# DUF736 domain-containing protein: minibinder edit log

Target, DUF736 domain-containing protein: MATIGTFSRTDNGYAGSVKTLTLNVKSVKFVPAEGETENGPDFRVFAGTTEFGAAWKKKSDKGNAYLSVKLDDPSFPAPIYASLVESDEDMALIWSRRRAAA
Starting binder, 79 residues: MKFKKLSYEEKEAFLKEKFRELFIREVGDPALADEFIDWVDKNKEALVDFFIDWYDEEDGTDEDLREFFEFLLEEFRSS

A model of the two together, with the target as the first chain:
Amino acid sequence: MATIGTFSRTDNGYAGSVKTLTLNVKSVKFVPAEGETENGPDFRVFAGTTEFGAAWKKKSDKGNAYLSVKLDDPSFPAPIYASLVESDEDMALIWSRRRAAA
Amino acid sequence: MKFKKLSYEEKEAFLKEKFRELFIREVGDPALADEFIDWVDKNKEALVDFFIDWYDEEDGTDEDLREFFEFLLEEFRSS
């Protein structure tokens, strides 16, 4: 499990950065998705004007909210799955290796 | 599977006992381990709650638990 990004809350979403060995995206935004289907994402994730991800609101059993995040781009060998979770005063984008594709 | 059968309170207690055990093993100070657990309770409730949910849903391993502990320990040492 690793922190691959840090984000601050904005009026409508979140803004921050994503960094891995191959990614260094300094201006990442989570923007509320509008006019969705029932199963569509709650946020779309942008690097500048390039959309490369989506996020869904989740709640833990205790009722604390977090985001389930999928990042995907043609340049990625596979999608990146992570969670955006409150940690101290900011939000941490936390990656863990999934055991099996769902 | 055993973890999935536990109540939330039992899951939380299980994780904290594991965190205490790991802390004493790696740091060697039982009194400081109590301070660490108190600090986690005060400052990291949302993160621990997320981890419990994730660990349960993803059938987490001992390695996943140890990695989360190391993350918390590093935060604690920086605070």
């Amino acid at each position: 499990m690793a922190t691959i990004g840090t984000f601050s809350r904005t009026d409508n979403g979140y803004a921050g950065s994503v960094k891995t060995l191959t990614l260094n995206v300094k201006s990442v935004k989570f923007v509320p998705a509008e006019g969705e289907t029932e199963n569509g994402p709650d946020f779309r994730v942008f690097a500048g004007t390039t959309e490369f991800g989506a996020a869904w609101k989740k709640k833990s059993d205790k009722g604390n909210a977090y985001l389930s995040v999928k990042l995907d781009d043609p340049s990625f060998p596979a999608p990146i799955y992570a969670s955006l979770v409150e940690s101290d005063e900011d939000m941490a984008l936390i990656w863990s290796r999934r055991r099996a594709a769902a | 599977m055993k973890f999935k059968k536990l109540s939330y309170e039992e899951k939380e207690a299980f994780l904290k006992e594991k965190f205490r055990e790991l802390f004493i093993r790696e740091v060697g100070d039982p009194a400081l381990a109590d301070e660490f657990i108190d600090w986690v309770d005060k400052n990291k409730e949302a993160l621990v709650d997320f981890f419990i949910d994730w660990y349960d849903e993803e059938d987490g391993t001992d390695e996943d638990l140890r990695e989360f502990f190391e993350f918390l320990l590093e935060e604690f040492r920086s605070s």

Every complex structure here is a computed model, and every binding outcome is judged from those models and not measured.

## E45M + E57V

If the binder is given E45M and E57V, it will likely bind the target worse than the baseline, here the starting design. Both residues sit on the binder's helix 2. E45 forms a salt bridge with target K62, while E57 has no steady partner. Neither new side chain is placed reliably. Methionine can't pair with a lysine's charge, which may contribute, but the two edits aren't separated. The baseline stays.

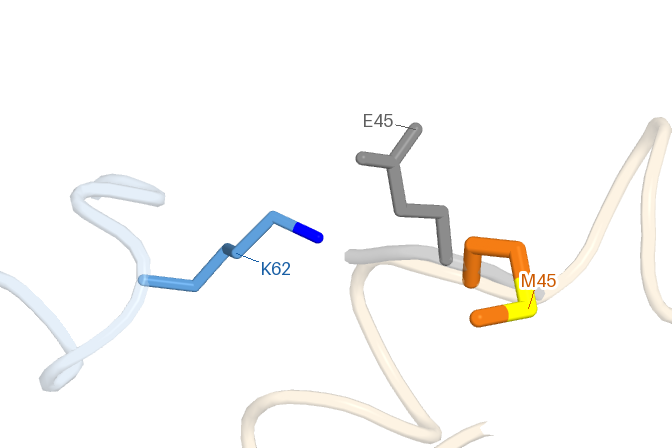
E45M in close-up, with the old side chain gray, the new one orange and target K62 blue. Only one of the repeated predictions is pictured each time, with dashes for its possible hydrogen bonds; the text follows the consensus of the predictions, so the two can differ.

## Y8E + E12R

The binder is changed by Y8E and E12R, both on helix 1. What follows for binding is a predicted impairment. In the baseline, Y8 packs against target K62 and E12 only grazes it. The model is unsure where either new side chain goes. R12 brings a positive charge towards the positive K62, a possible reason for the loss, though Y8E may share it. Neither edit is kept.

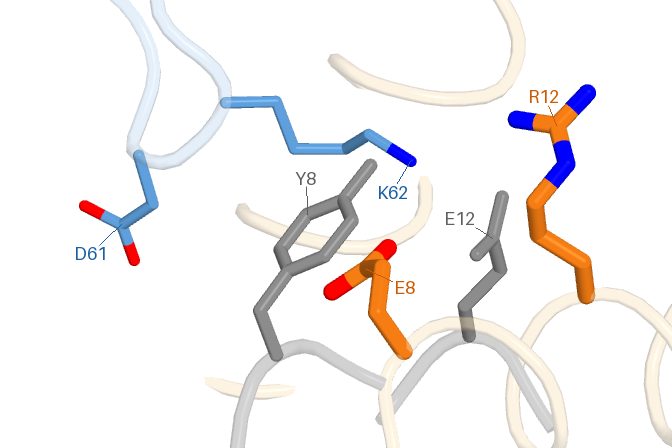
Y8E and E12R beside target D61 and K62.

## K44R + E45A + L47M + F50N

The K44R, E45A, L47M, F50N variant is likely to bind the target less avidly than the baseline. All four positions are on helix 2. K44 hydrogen-bonds to target S87 and pairs with D88, E45 pairs with K62, L47 packs on V85, and F50 packs on Y66, S83 and V85. The new contacts can't be read with confidence. Polar asparagine is a poor stand-in for phenylalanine in a greasy contact, so F50N is a suspect, not a proven cause. The baseline is unchanged.

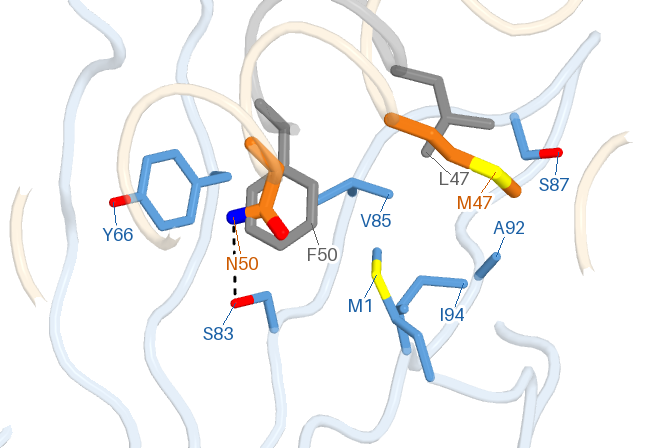
F50N and L47M near target M1, Y66, S83, V85, S87, A92 and I94.

## K44R + F50I

Helix 2, K44R and F50I in the binder — predicted to weaken binding to the target. K44R keeps the positive charge that faces target D88. F50I keeps a greasy side chain but gives up the aromatic ring that lies on Y66, S83 and V85. That lost ring may matter, but the pair is untested as singles and the new poses are uncertain. The baseline carries on as before.

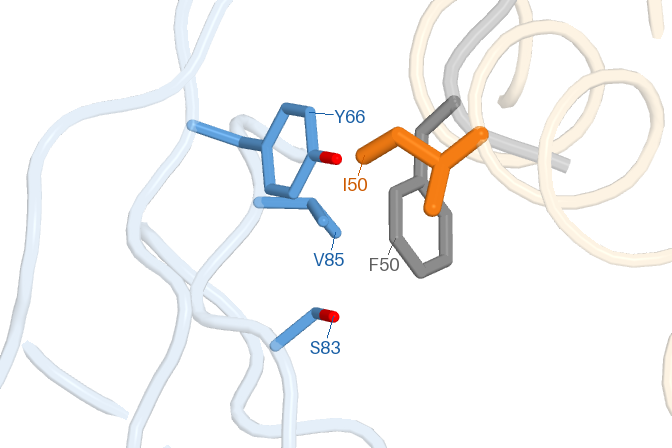
F50I against target Y66, S83 and V85.

## E45N

Following E45N, this binder will likely bind the target about as tightly as the baseline. The edit, on helix 2, removes the negative charge that pairs with target K62. N45 has no dependable placement, so any replacement contact is unknown. The salt bridge may simply add little here. With no gain, E45 stays in the baseline.

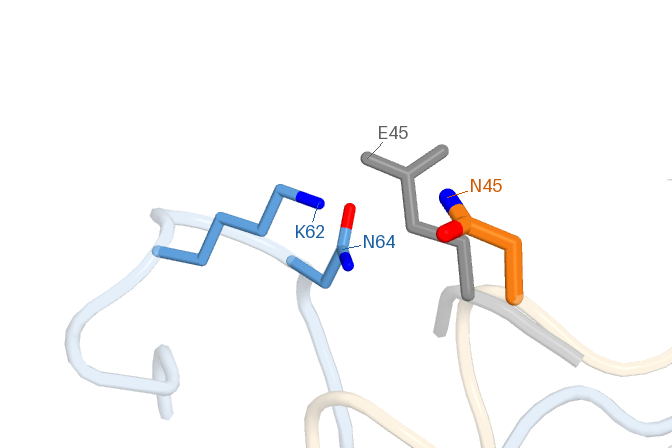
E45N near target K62 and N64.

## E45K

If the binder is given E45K, it will likely bind the target worse. The same helix 2 position now changes from negative to positive, opposite target K62. The modelled position of K45 is unclear, but two like charges near each other would repel, which fits both this result and the neutral asparagine's lack of effect. E45 remains.

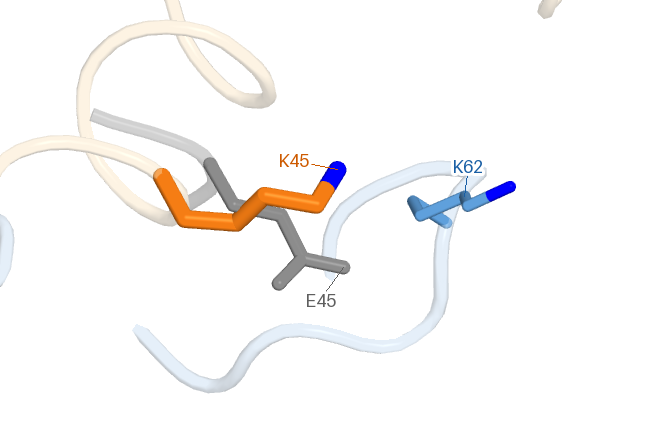
E45K facing target K62.

## F51H + G60R

The binder is changed by F51H, on helix 2, and G60R, in the loop after it. What follows for binding is a predicted impairment. F51 packs on target M1, and G60 lies just within reach of R99. Neither replacement settles into a trustworthy pose. Histidine is more polar than phenylalanine, so it may suit M1 less well, while R60 adds positive charge near R99. Which edit costs more is unknown, and both are dropped.

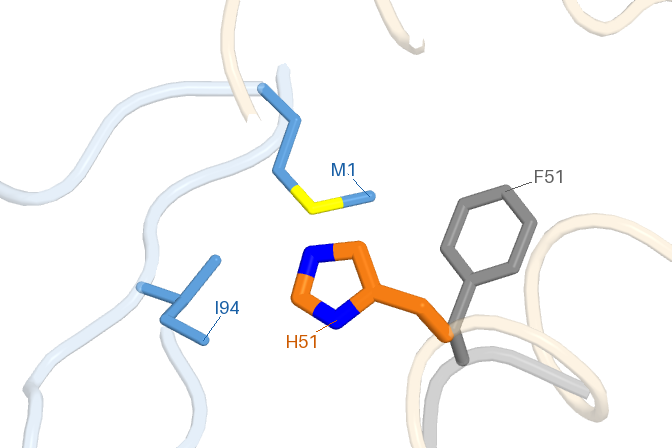
F51H near target M1 and I94.

## N43Y

The N43Y variant is likely to bind the target about as well as the baseline. N43, on helix 2, has only a marginal contact with target D88. In the new model, the backbone at Y43 hydrogen-bonds to the backbone of D88, but neighboring K44 loses its salt bridge with that same residue. One gain and one loss may roughly cancel. N43 stays in the baseline.

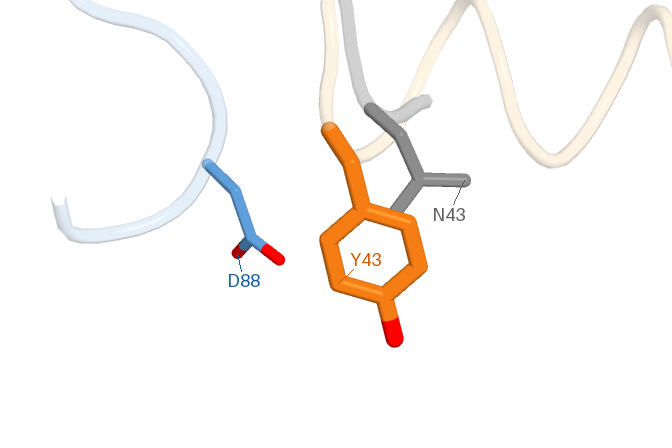
N43Y beside target D88.

## F50V + E67D

Helices 2 and 3, F50V and E67D in the binder — predicted to weaken binding to the target. F50 packs on target Y66, S83 and V85, and E67 hydrogen-bonds to the backbone of M1. V50 is much smaller than phenylalanine and D67 is shorter than glutamate, so both may reach less well. The model resolves neither, and the edits aren't separated. The baseline holds.

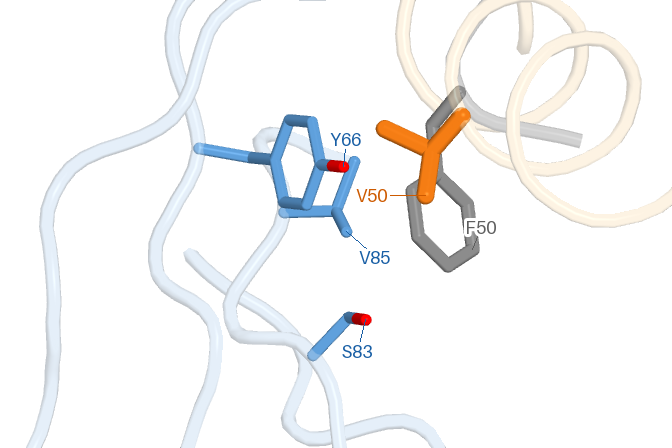
F50V against target Y66, S83 and V85.

## F50W

Following F50W, this binder will likely bind the target more tightly than the baseline. On helix 2, W50 keeps the packing on target Y66, S83 and V85, adds M1 and I94, and hydrogen-bonds to S83. Binder D53 also gains packing on Y66, and F71 on I94. Tryptophan is larger than phenylalanine and has a polar N–H, which suits a greasy patch with a serine in it. As a single edit, F50W can take the credit. It is carried forward into the new baseline.

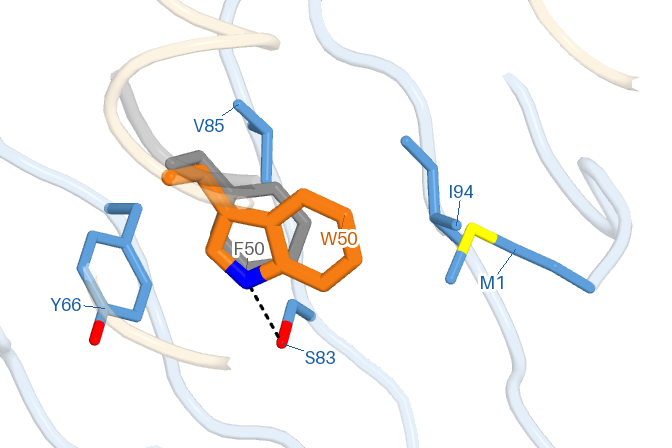
F50W among target M1, Y66, S83, V85 and I94.

## N43D + D53N + D64Y + F71A

If the binder is given N43D, D53N, D64Y and F71A, it will likely bind the target worse. On helix 2, N43 grazes target D88, and D53 touches S60 and Y66 while sitting near the like-charged D61. On helix 3, D64 has no steady contact and F71 packs on A2, T3 and I94. None of the new poses is dependable. A71 is too small to replace phenylalanine's packing, and D43 sets a negative charge near D88. Either could contribute. The baseline keeps W50 and takes none of these.

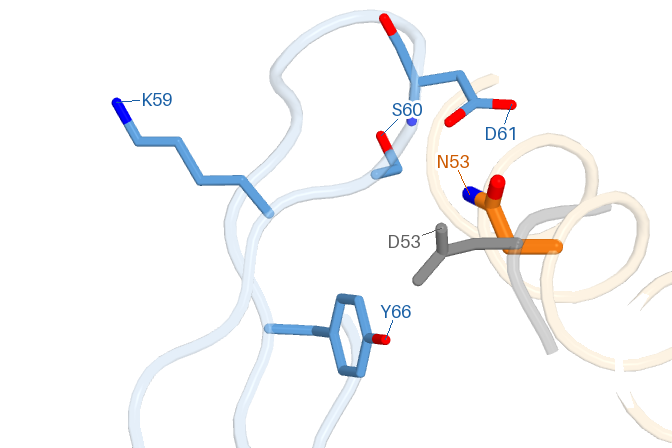
D53N near target K59, S60, D61 and Y66.

## D49N + W50R + W54T + E58I

The binder is changed by D49N, W50R, W54T and E58I, all on helix 2. What follows for binding is a large predicted impairment. D49 hydrogen-bonds to target N64 and packs on K62. W50 covers M1, Y66, S83, V85 and I94, W54 packs on S96 and R98, and E58 lies near R98. The new contacts are unresolved. Losing two tryptophans at once plausibly strips away much of the packing, though no single edit can be blamed. The baseline stays.

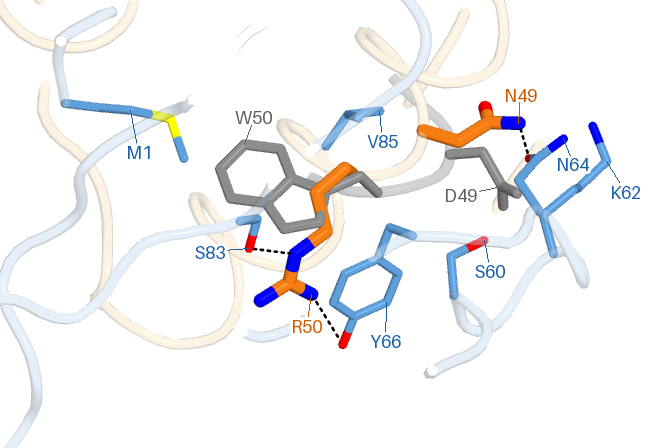
W50R and D49N near target M1, S60, K62, N64, Y66, S83 and V85.

## N43K + A46V + L47M + F71I

The N43K, A46V, L47M, F71I variant is likely to bind the target far more avidly than the baseline. On helix 2, K43 still only grazes target D88, V46 packs on N64 where A46 met E86, and M47 trades V85 for S87 while keeping I94. On helix 3, I71 packs on M1 and A2. Elsewhere, W54 and E67 gain packing on M1, and E67 pairs with R97. The extra contacts around M1 may help, but the credit belongs to the set. All four edits join the baseline.

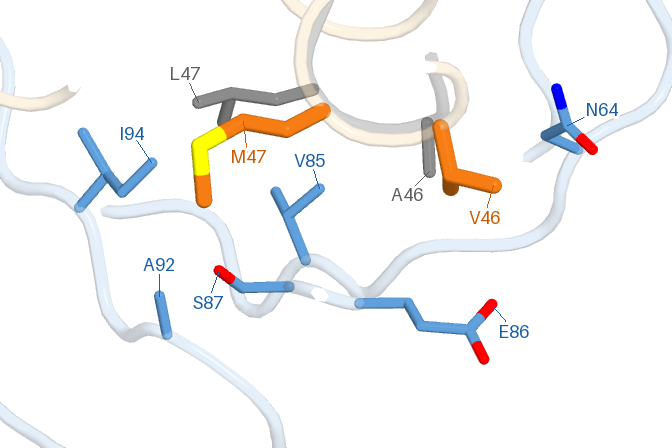
L47M and A46V near target N64, V85, E86, S87, A92 and I94.

## V48L + D53H

Helix 2, V48L and D53H in the binder — predicted to strengthen binding to the target. D53 sits close to target D61, and both are negative. H53 removes that clash of charge, hydrogen-bonds to D61, and packs on S60, D61 and Y66. Residue 48 has no steady target contact before or after. The contacts therefore point to D53H, but V48L isn't ruled out as a contributor. Both edits enter the baseline.

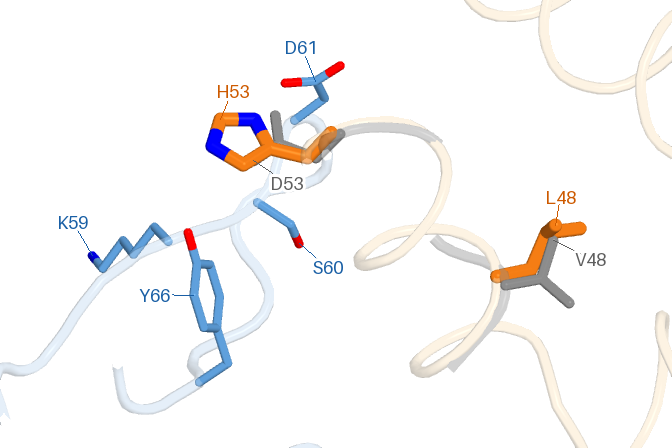
D53H and V48L near target K59, S60, D61 and Y66.

## S78N

Following S78N, this binder will likely bind the target about as tightly as the baseline. Position 78, near the end of helix 3, has no steady target contact with either side chain. A swap between small polar residues away from the interface would be expected to matter little. S78 stays.

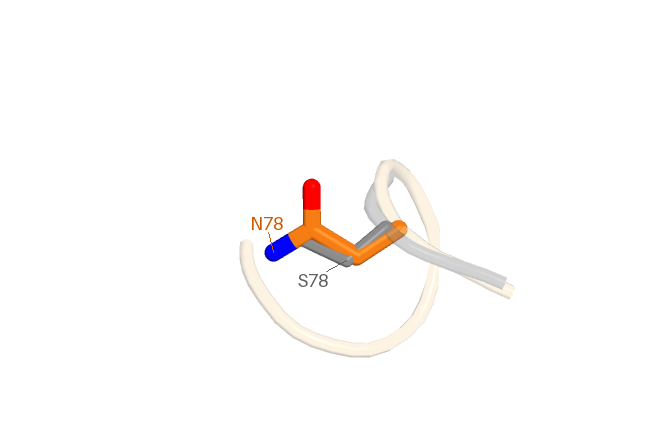
S78N, with no target residue close enough to be drawn.

## K43N + V46A + W50F + I71F

If the binder is given K43N, V46A, W50F and I71F, it will likely bind the target far worse. Each edit restores the starting residue. F50 keeps M1, Y66, S83 and V85 but loses target I94 and the hydrogen bond to S83. F71 loses its packing on M1 and A2, and E67 loses both M1 and R97. A few contacts appear, such as E45 with N64, but thinner cover around M1 may outweigh them. The share of each edit is unknown. The baseline keeps K43, V46, W50 and I71.

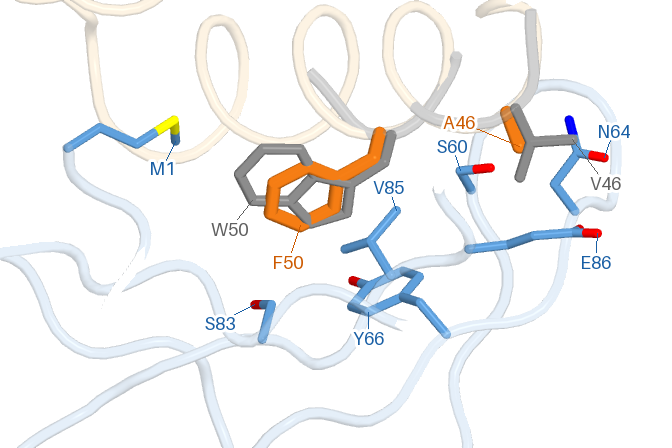
W50F and V46A near target M1, S60, N64, Y66, S83, V85 and E86.

## V46N + W50N + I71M + E75P

The binder is changed by V46N and W50N on helix 2, and I71M and E75P on helix 3. What follows for binding is a large predicted impairment. N46 gains hydrogen bonds to target N64 and E86, and M71 adds I94. N50, however, keeps only S83 and V85, and P75 loses E75's hydrogen bond to S87. Proline also tends to disturb a helix. The small polar N50 and the proline are both plausible causes, not separable here. The baseline stands.

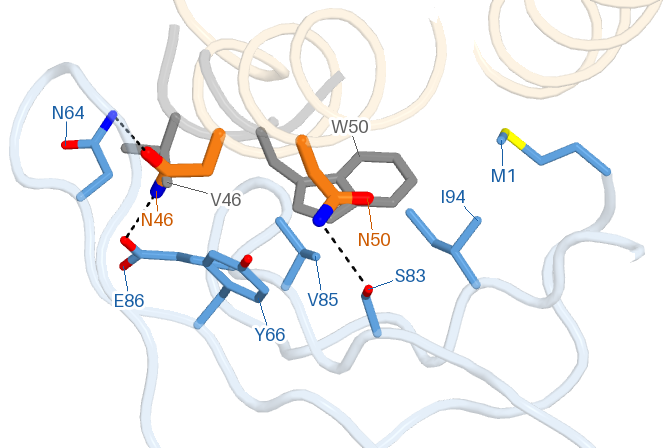
W50N and V46N near target M1, N64, Y66, S83, V85, E86 and I94.

## K44R + W50N

The K44R, W50N variant is likely to bind the target far less avidly than the baseline. Both positions are on helix 2. R44 keeps the hydrogen bond to target S87 and packs on it too. N50 retains only V85 from tryptophan's wide contact. The loss therefore looks more like W50N's doing, since asparagine is small and polar, though K44R isn't cleared. Neither edit is adopted.

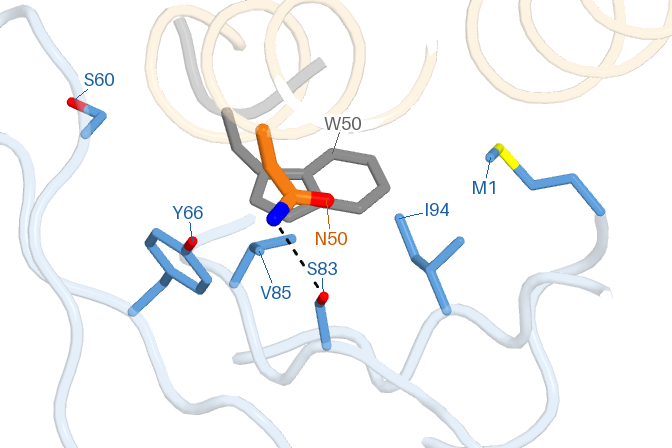
W50N near target M1, S60, Y66, S83, V85 and I94.

## V46N + M47F + D49L + W50Y

Helix 2, V46N, M47F, D49L and W50Y in the binder — predicted to weaken binding to the target greatly. In the baseline, V46 packs on target N64, M47 on S87 and I94, and D49 hydrogen-bonds to S60, N64 and the backbone of K62. W50 covers the central patch. None of the replacements has a settled pose. Leucine can't make D49's side-chain hydrogen bonds, one likely cost among several. The baseline is unchanged.

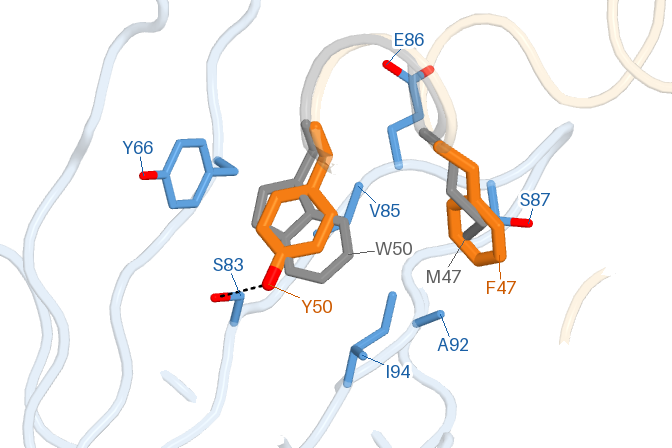
W50Y and M47F near target Y66, S83, V85, E86, S87, A92 and I94.

## Final design

The last baseline is the overall best, predicted to bind far better than the start. It carries N43K, A46V, L47M, V48L, F50W, D53H and F71I.

Final binder: MKFKKLSYEEKEAFLKEKFRELFIREVGDPALADEFIDWVDKKKEVMLDWFIHWYDEEDGTDEDLREFFEILLEEFRSS

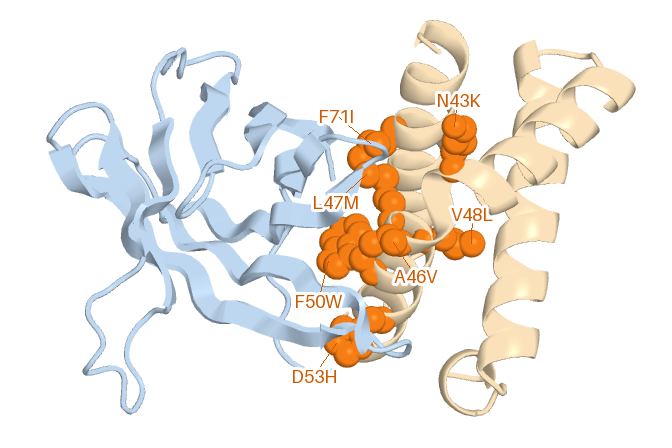
The whole final complex, with the target pale blue, the binder pale orange and the changed side chains as orange spheres.

## What this target wants from a binder

The predictions favor a helix 2 that carries most of the interface, centered on a large aromatic at position 50. Tryptophan is the best choice seen there, covering target M1, Y66, S83, V85 and I94. Valine, isoleucine, asparagine, arginine, tyrosine and a return to phenylalanine all sit in weaker designs, though always alongside other edits.

Around it, charge matters. Near target D61, histidine at 53 looks better than aspartate, with V48L as a possible helper. Near K62, position 45 tolerates glutamate or asparagine but not lysine. D49's hydrogen bonds to S60, N64 and K62 look worth keeping, although its replacements were tested only in groups.

Lysine at 43, valine at 46, methionine at 47 and isoleucine at 71 are favored as a set, with their separate shares unknown. On helix 3, E67 reaches M1 and R97, so an acidic side chain long enough to do both seems sensible.

Best avoided are small or polar residues at 50, a positive charge facing K62, and proline at 75, the last with doubt because it came with other edits.